# Side-chain preferences of a nanobody modelled against septicolysin

The site on the bacterial protein septicolysin poses a mixed chemical problem. Its largely helical surface places a tryptophan and aliphatic side chains among charged and polar groups, so a binder must cover nonpolar surface while offering partners to the charges nearby. The binder examined here was a 123-residue nanobody. All structures and outcomes below came from a structural model and, though likely, remain unverified predictions.

Target sequence: MKLAEALIERSDLQKRLSLLEGRLKRSSRVQEGDEPPESPRYLLTELDVLSKSLEDLIRRINRTNVLTAINRESLADLIVRRDGIAKKKGILMNVIESASVTPERYSQAEVRYLNTISVPDLQKQFDALAREYRLLDTQIQRQNWITELLE

Starting nanobody: QVQLQESGGGLVQAGGSLRLTCALSERISDIFMLGWFRQPPGKEREFVASLFVDDGDTHYTDSVKGRFTISRDNAENTLYLQMNSLKTEDTAVYYCAAEPYSDDGSDPRPLYWGQGTQVTVSS

Residues were numbered sequentially along each chain, without an antibody numbering scheme. Each trial mutated the template, meaning the best design so far, and was compared with it.

## Trial 1

In the nanobody's CDR3, proline 108, which rested against target Leu7 and Ile8, was changed to leucine. The variant ranked lower and was not kept. The model could not place it with confidence. Leucine is also nonpolar, but lacks the backbone-restraining ring that may have helped shape this loop.

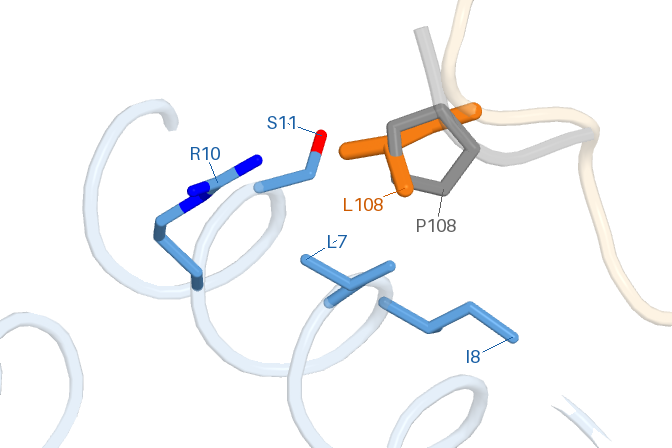
Proline 108 to leucine near target Leu7, Ile8, Arg10 and Ser11, with the old side chain in gray, the new one in orange and target residues in blue. Throughout, dashed lines are the polar contacts of just the one model drawn; the discussion ignores those that don't recur across predictions.

## Trial 2

The same proline, beside target Leu7 and Ile8, was next changed to tyrosine. The calculation disfavored this mutation. Tyr108 lay against target Ile8 and Ser11 but lost Leu7, suggesting that the larger ring could not settle where proline had.

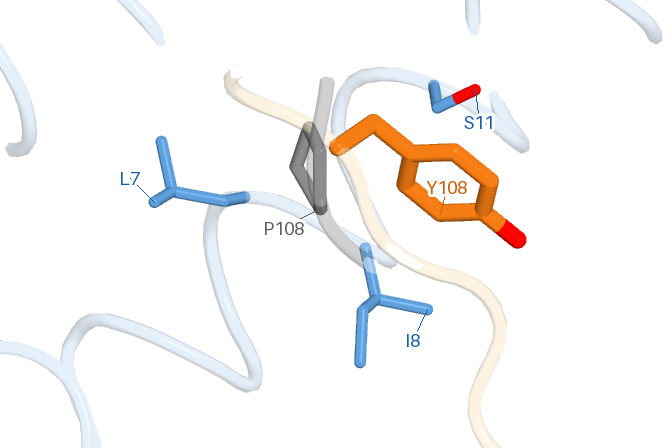
Proline 108 to tyrosine, shown with target Leu7, Ile8 and Ser11.

## Trial 3

Proline 108 to phenylalanine placed an aromatic ring without a hydroxyl at the contact with target Leu7 and Ile8. Binding was predicted to be much weaker, and no reliable pose emerged. Added nonpolar area apparently could not substitute for proline's shape, though the contacts did not explain why phenylalanine fared worse than tyrosine.

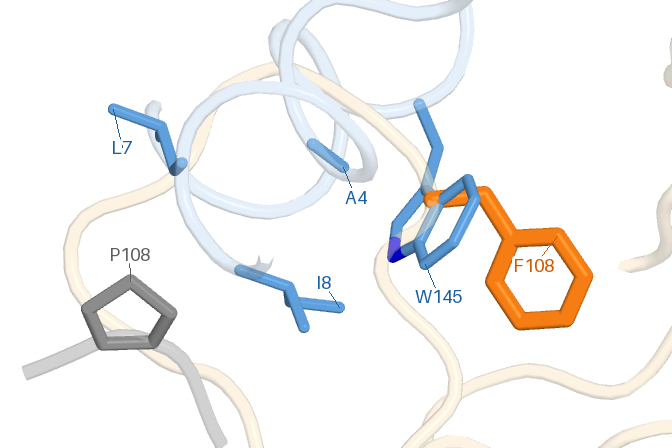
Proline 108 to phenylalanine, overlaid on the template's pose, with target Ala4, Leu7, Ile8 and Trp145.

## Trial 4

Phenylalanine 32 to tyrosine, in CDR1, was combined with leucine 111 to valine, in CDR3. Phe32 had packed against target Gln141 and Arg142, and Leu111 against target Ile8 and Trp145. The pair was computed to be strongly unfavorable, and the pose became uncertain. The added hydroxyl may have been hard to accommodate, or valine too short to reach its partners; the effects could not be separated.

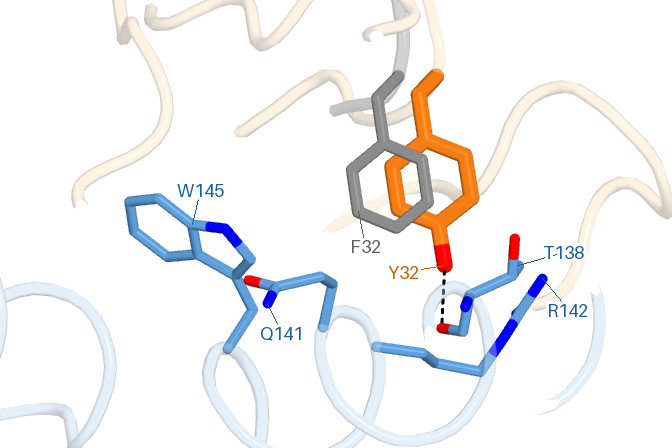
Phenylalanine 32 to tyrosine among target Thr138, Gln141, Arg142 and Trp145.

## Trial 5

Phenylalanine 32 alone was changed to tryptophan, enlarging the ring that met target Gln141 and Arg142. This variant ranked far lower, with no dependable placement on the target. The space beside those long polar side chains may have been too confined for an indole.

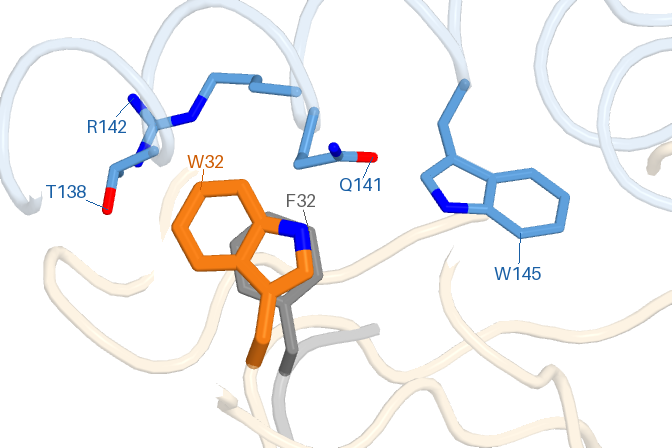
Phenylalanine 32 to tryptophan, with target Thr138, Gln141, Arg142 and Trp145.

## Trial 6

Aspartate 55 to glutamate, in CDR2, accompanied glutamate 99 to lysine, in CDR3. Asp55 had formed a salt bridge with target Arg142, and Glu99 a hydrogen bond with target Trp145. Together the mutations were predicted to be highly deleterious, and the complex could not be modelled confidently. Lysine cannot accept a hydrogen bond from the indole NH, which made it a plausible cause, although the longer acid at position 55 may also have contributed.

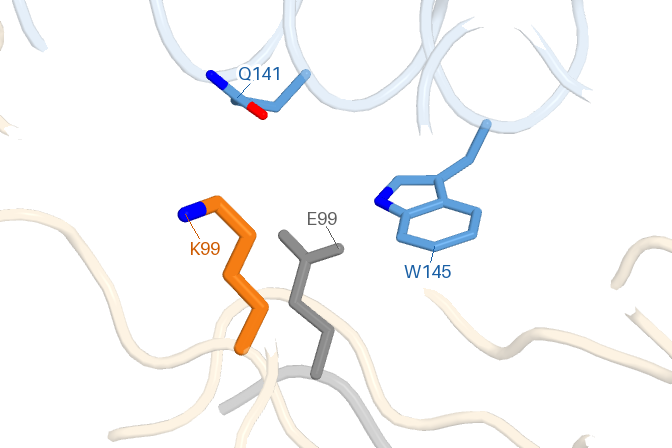
Glutamate 99 to lysine beside target Gln141 and Trp145.

## Trial 7

Phenylalanine 32 to methionine was paired with phenylalanine 52 to tyrosine. The first ring had contacted target Gln141 and Arg142, while the second, in CDR2, lay against target Arg142, Trp145 and Ile146. The calculation strongly disfavored the combination and gave no trustworthy pose. Either losing a flat ring or adding a hydroxyl at a largely nonpolar contact could have disturbed the packing around Arg142.

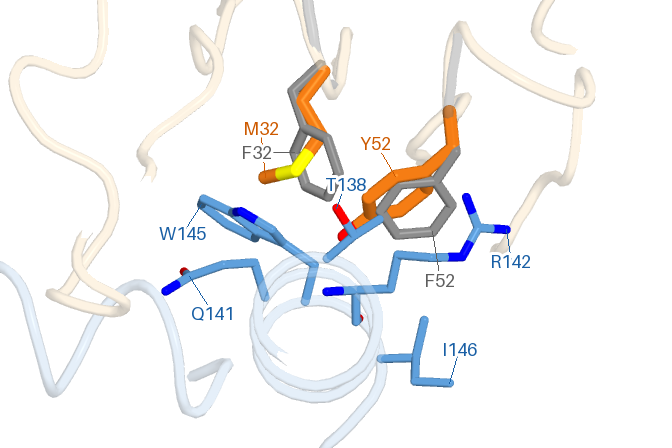
Phenylalanine 52 to tyrosine and phenylalanine 32 to methionine, overlaid on the template's pose, with target Thr138, Gln141, Arg142, Trp145 and Ile146.

## Trial 8

Proline 108 to isoleucine put a β-branched side chain at the contact with target Leu7 and Ile8. The variant was predicted to bind more weakly. Ile108 gave up that packing and only grazed target Ser11. As with the other replacements here, the loss of proline's compact, constrained geometry was a likely reason.

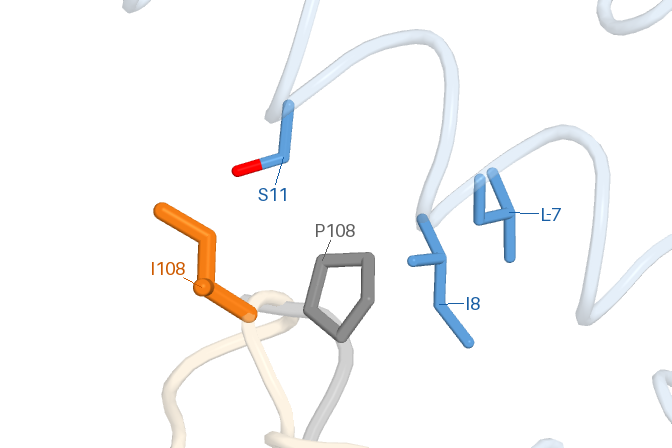
Proline 108 to isoleucine near target Leu7, Ile8 and Ser11.

## Trial 9

Phenylalanine 32, next to target Gln141 and Arg142, was changed to leucine. The mutation was computed to be very unfavorable, leaving the binding orientation unresolved. Hydrophobicity alone therefore seemed insufficient: a flat ring can lie against amide and guanidinium groups in a way that a branched chain cannot.

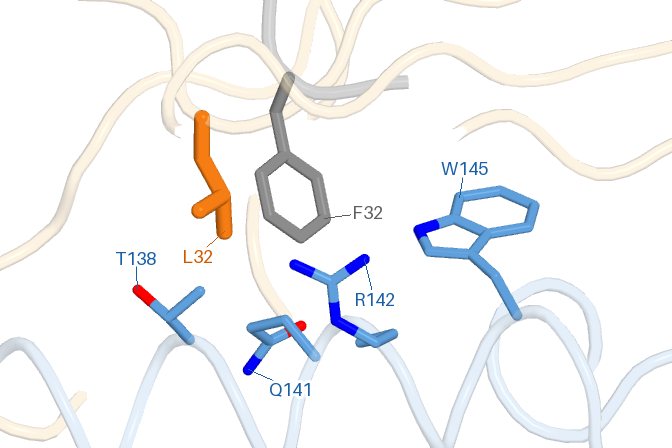
Phenylalanine 32 to leucine, with target Thr138, Gln141, Arg142 and Trp145.

## Trial 10

Aspartate 57 to glutamate, in CDR2, was made together with tyrosine 101 to arginine, in CDR3. Asp57 had formed a salt bridge with target Arg142, whereas Tyr101 only brushed target Arg134. The double mutant ranked higher and became the template.

Glu57 kept the salt bridge, and Arg101 found no stable partner on the target. Elsewhere, nanobody Asp54 lost its bridge to Arg142, and Phe52 its contact with target Ile146. Glutamate's extra reach may have suited the arginine, but the contacts did not account for the gain, and neither mutation was tested alone.

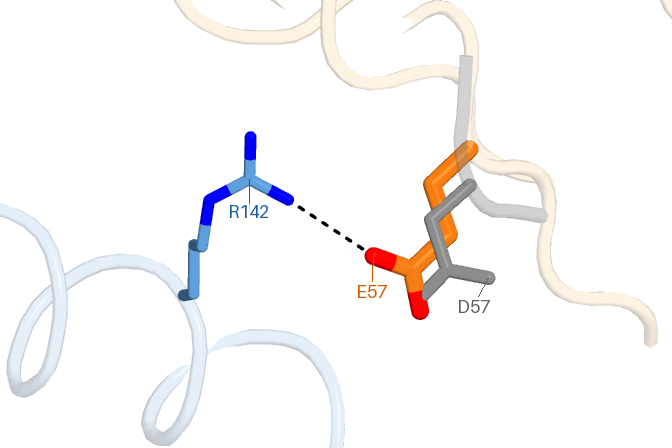
Aspartate 57 to glutamate beside target Arg142.

## Trial 11

Phenylalanine 32, which in the new template packed against target Gln141, was changed to isoleucine. Much weaker binding was predicted, and the model settled on no convincing arrangement. The result echoed that for leucine, again suggesting that an aliphatic chain could not reproduce the ring's flat face.

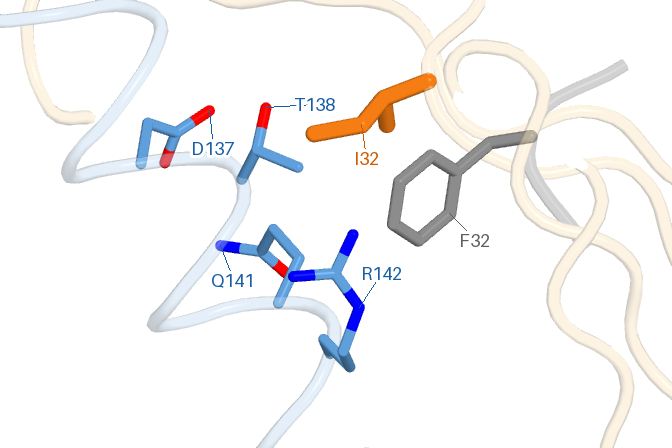
Phenylalanine 32 to isoleucine among target Asp137, Thr138, Gln141 and Arg142.

## Trial 12

Phenylalanine 32 and phenylalanine 52 were both changed to tryptophan. The former had touched target Gln141, and the latter target Arg142 and Trp145. The variant ranked far below the template and lacked a reliable pose. Crowding was a plausible cause, but Trp32 alone had already been strongly disfavored, so little could be inferred about Trp52.

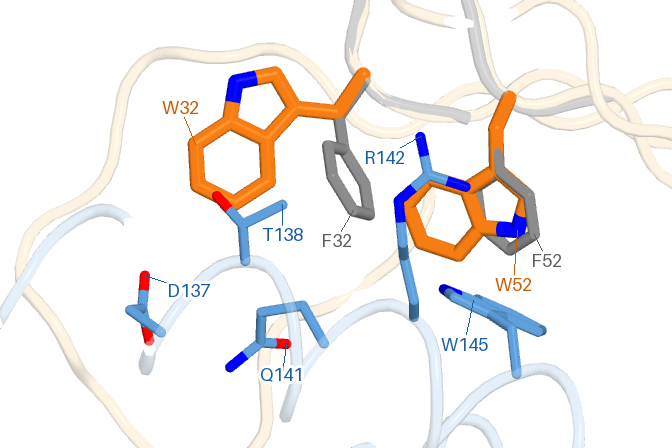
Phenylalanines 32 and 52 to tryptophan, overlaid on the template's pose, with target Asp137, Thr138, Gln141, Arg142 and Trp145.

## Trial 13

Glutamate 99, the hydrogen-bond partner of target Trp145, was changed to methionine. This single mutation was predicted to be severely deleterious, and the nanobody could no longer be positioned confidently. Methionine has a similar length but no carboxylate. Like the earlier lysine, it probably left the indole NH without a good acceptor.

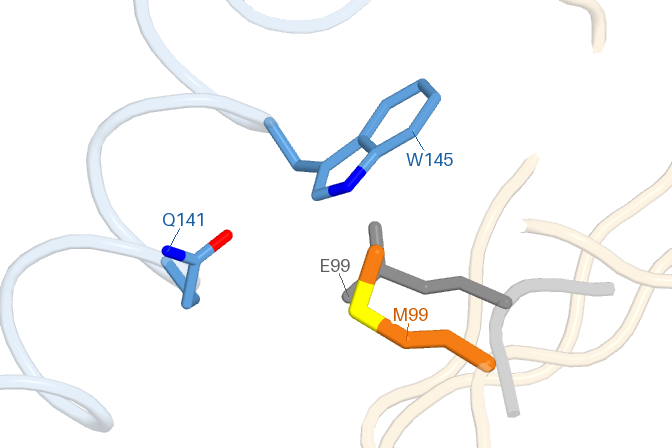
Glutamate 99 to methionine near target Gln141 and Trp145.

## Trial 14

In CDR2, histidine 59, which rested on target Ile146, was changed to tryptophan. The calculation weighed heavily against the variant, whose pose was uncertain. The larger ring may not have fitted, although one substitution could not distinguish excess bulk from the loss of histidine's polarity.

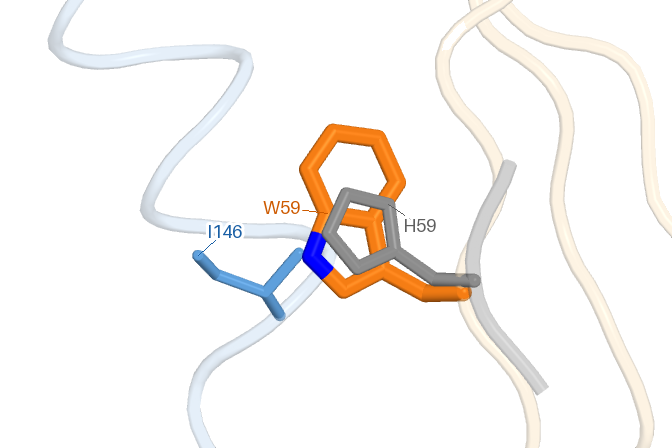
Histidine 59 to tryptophan beside target Ile146.

## Trial 15

Methionine 33, a CDR1 residue packed against target Trp145, was changed to phenylalanine. The variant was predicted to bind more tightly and was adopted as the template. Phe33 maintained the Trp145 contact, and nanobody Phe52 regained target Ile146. A rigid aromatic ring probably complemented the indole better than a flexible thioether chain, and may have steadied the neighboring packing.

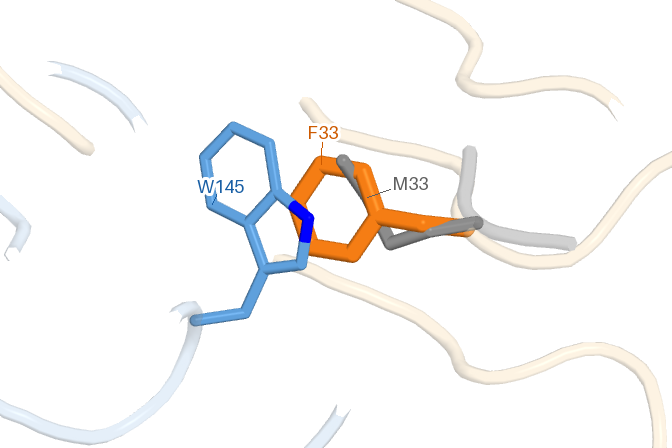
Methionine 33 to phenylalanine against target Trp145.

## Trial 16

Serine 106 to proline was combined with leucine 111 to phenylalanine, both in CDR3. Ser106 had no persistent target contact, while Leu111 touched target Ile8 and Trp145. The pair ranked lower and was not retained.

Phe111 kept the same partners, Pro106 stayed clear of the target, and nanobody Asp107 gained a hydrogen bond to target Gln141. These contacts did not explain the decline. Strain from either the proline or the bulkier ring could have outweighed the new bond.

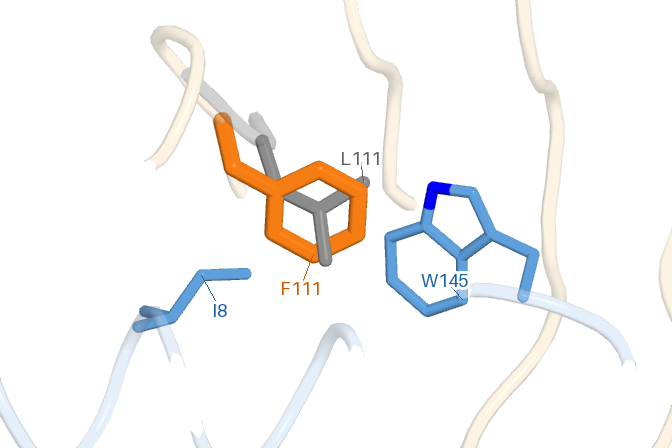
Leucine 111 to phenylalanine, with target Ile8 and Trp145.

## The resulting design

The best design came from trial 15 and carried methionine 33 to phenylalanine, aspartate 57 to glutamate and tyrosine 101 to arginine. It ranked far higher than the starting nanobody, and its interface was predicted with moderate confidence.

Final nanobody: QVQLQESGGGLVQAGGSLRLTCALSERISDIFFLGWFRQPPGKEREFVASLFVDDGETHYTDSVKGRFTISRDNAENTLYLQMNSLKTEDTAVYYCAAEPRSDDGSDPRPLYWGQGTQVTVSS

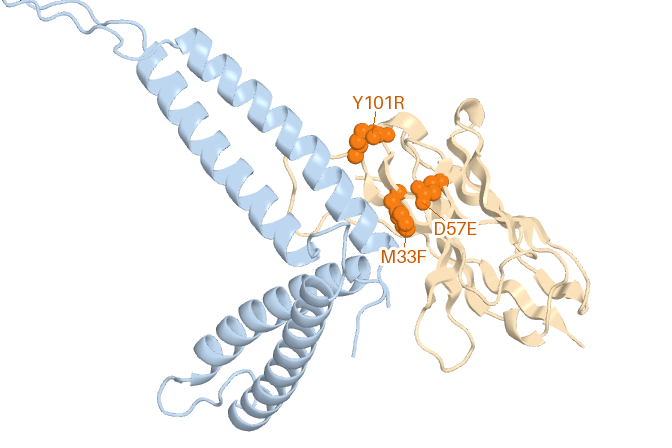
The whole final complex, with the target in pale blue, the nanobody in pale orange and the side chains that differ from the start as orange spheres.

## What the predictions favored at this site

Target Trp145 lay at the center of the modelled interface, enclosed by nanobody Phe33, Phe37, Phe52 and Leu111 and hydrogen-bonded to Glu99. The predictions favored an aromatic ring over methionine at position 33 and retention of the carboxylate at 99.

Target Arg142 paired with acidic CDR2 side chains, Asp55 and Glu57, and was flanked by nanobody Phe32 and Phe52. At position 32, which also met target Gln141, phenylalanine was preferred to leucine, isoleucine and tryptophan. Proline was preferred at 108, where it finally contacted target Leu7, Ile8 and Ser11, and histidine outranked tryptophan at 59, against target Ile146.

Other contacts were present but untested. Nanobody Arg109 formed a salt bridge with target Asp137 and packed against Gln141, while framework Phe37 and Phe47 touched target Glu5 and Lys2, respectively.

The predictions argued against replacing Phe32 or Pro108, removing the acceptor at 99, or introducing tryptophan at 59. Changes at 52, 55 and 111 were disfavored only in pairs, so their individual tolerance remained open. Overall, the calculation favored closely fitted nonpolar packing with the polar partners preserved, and added bulk seldom helped.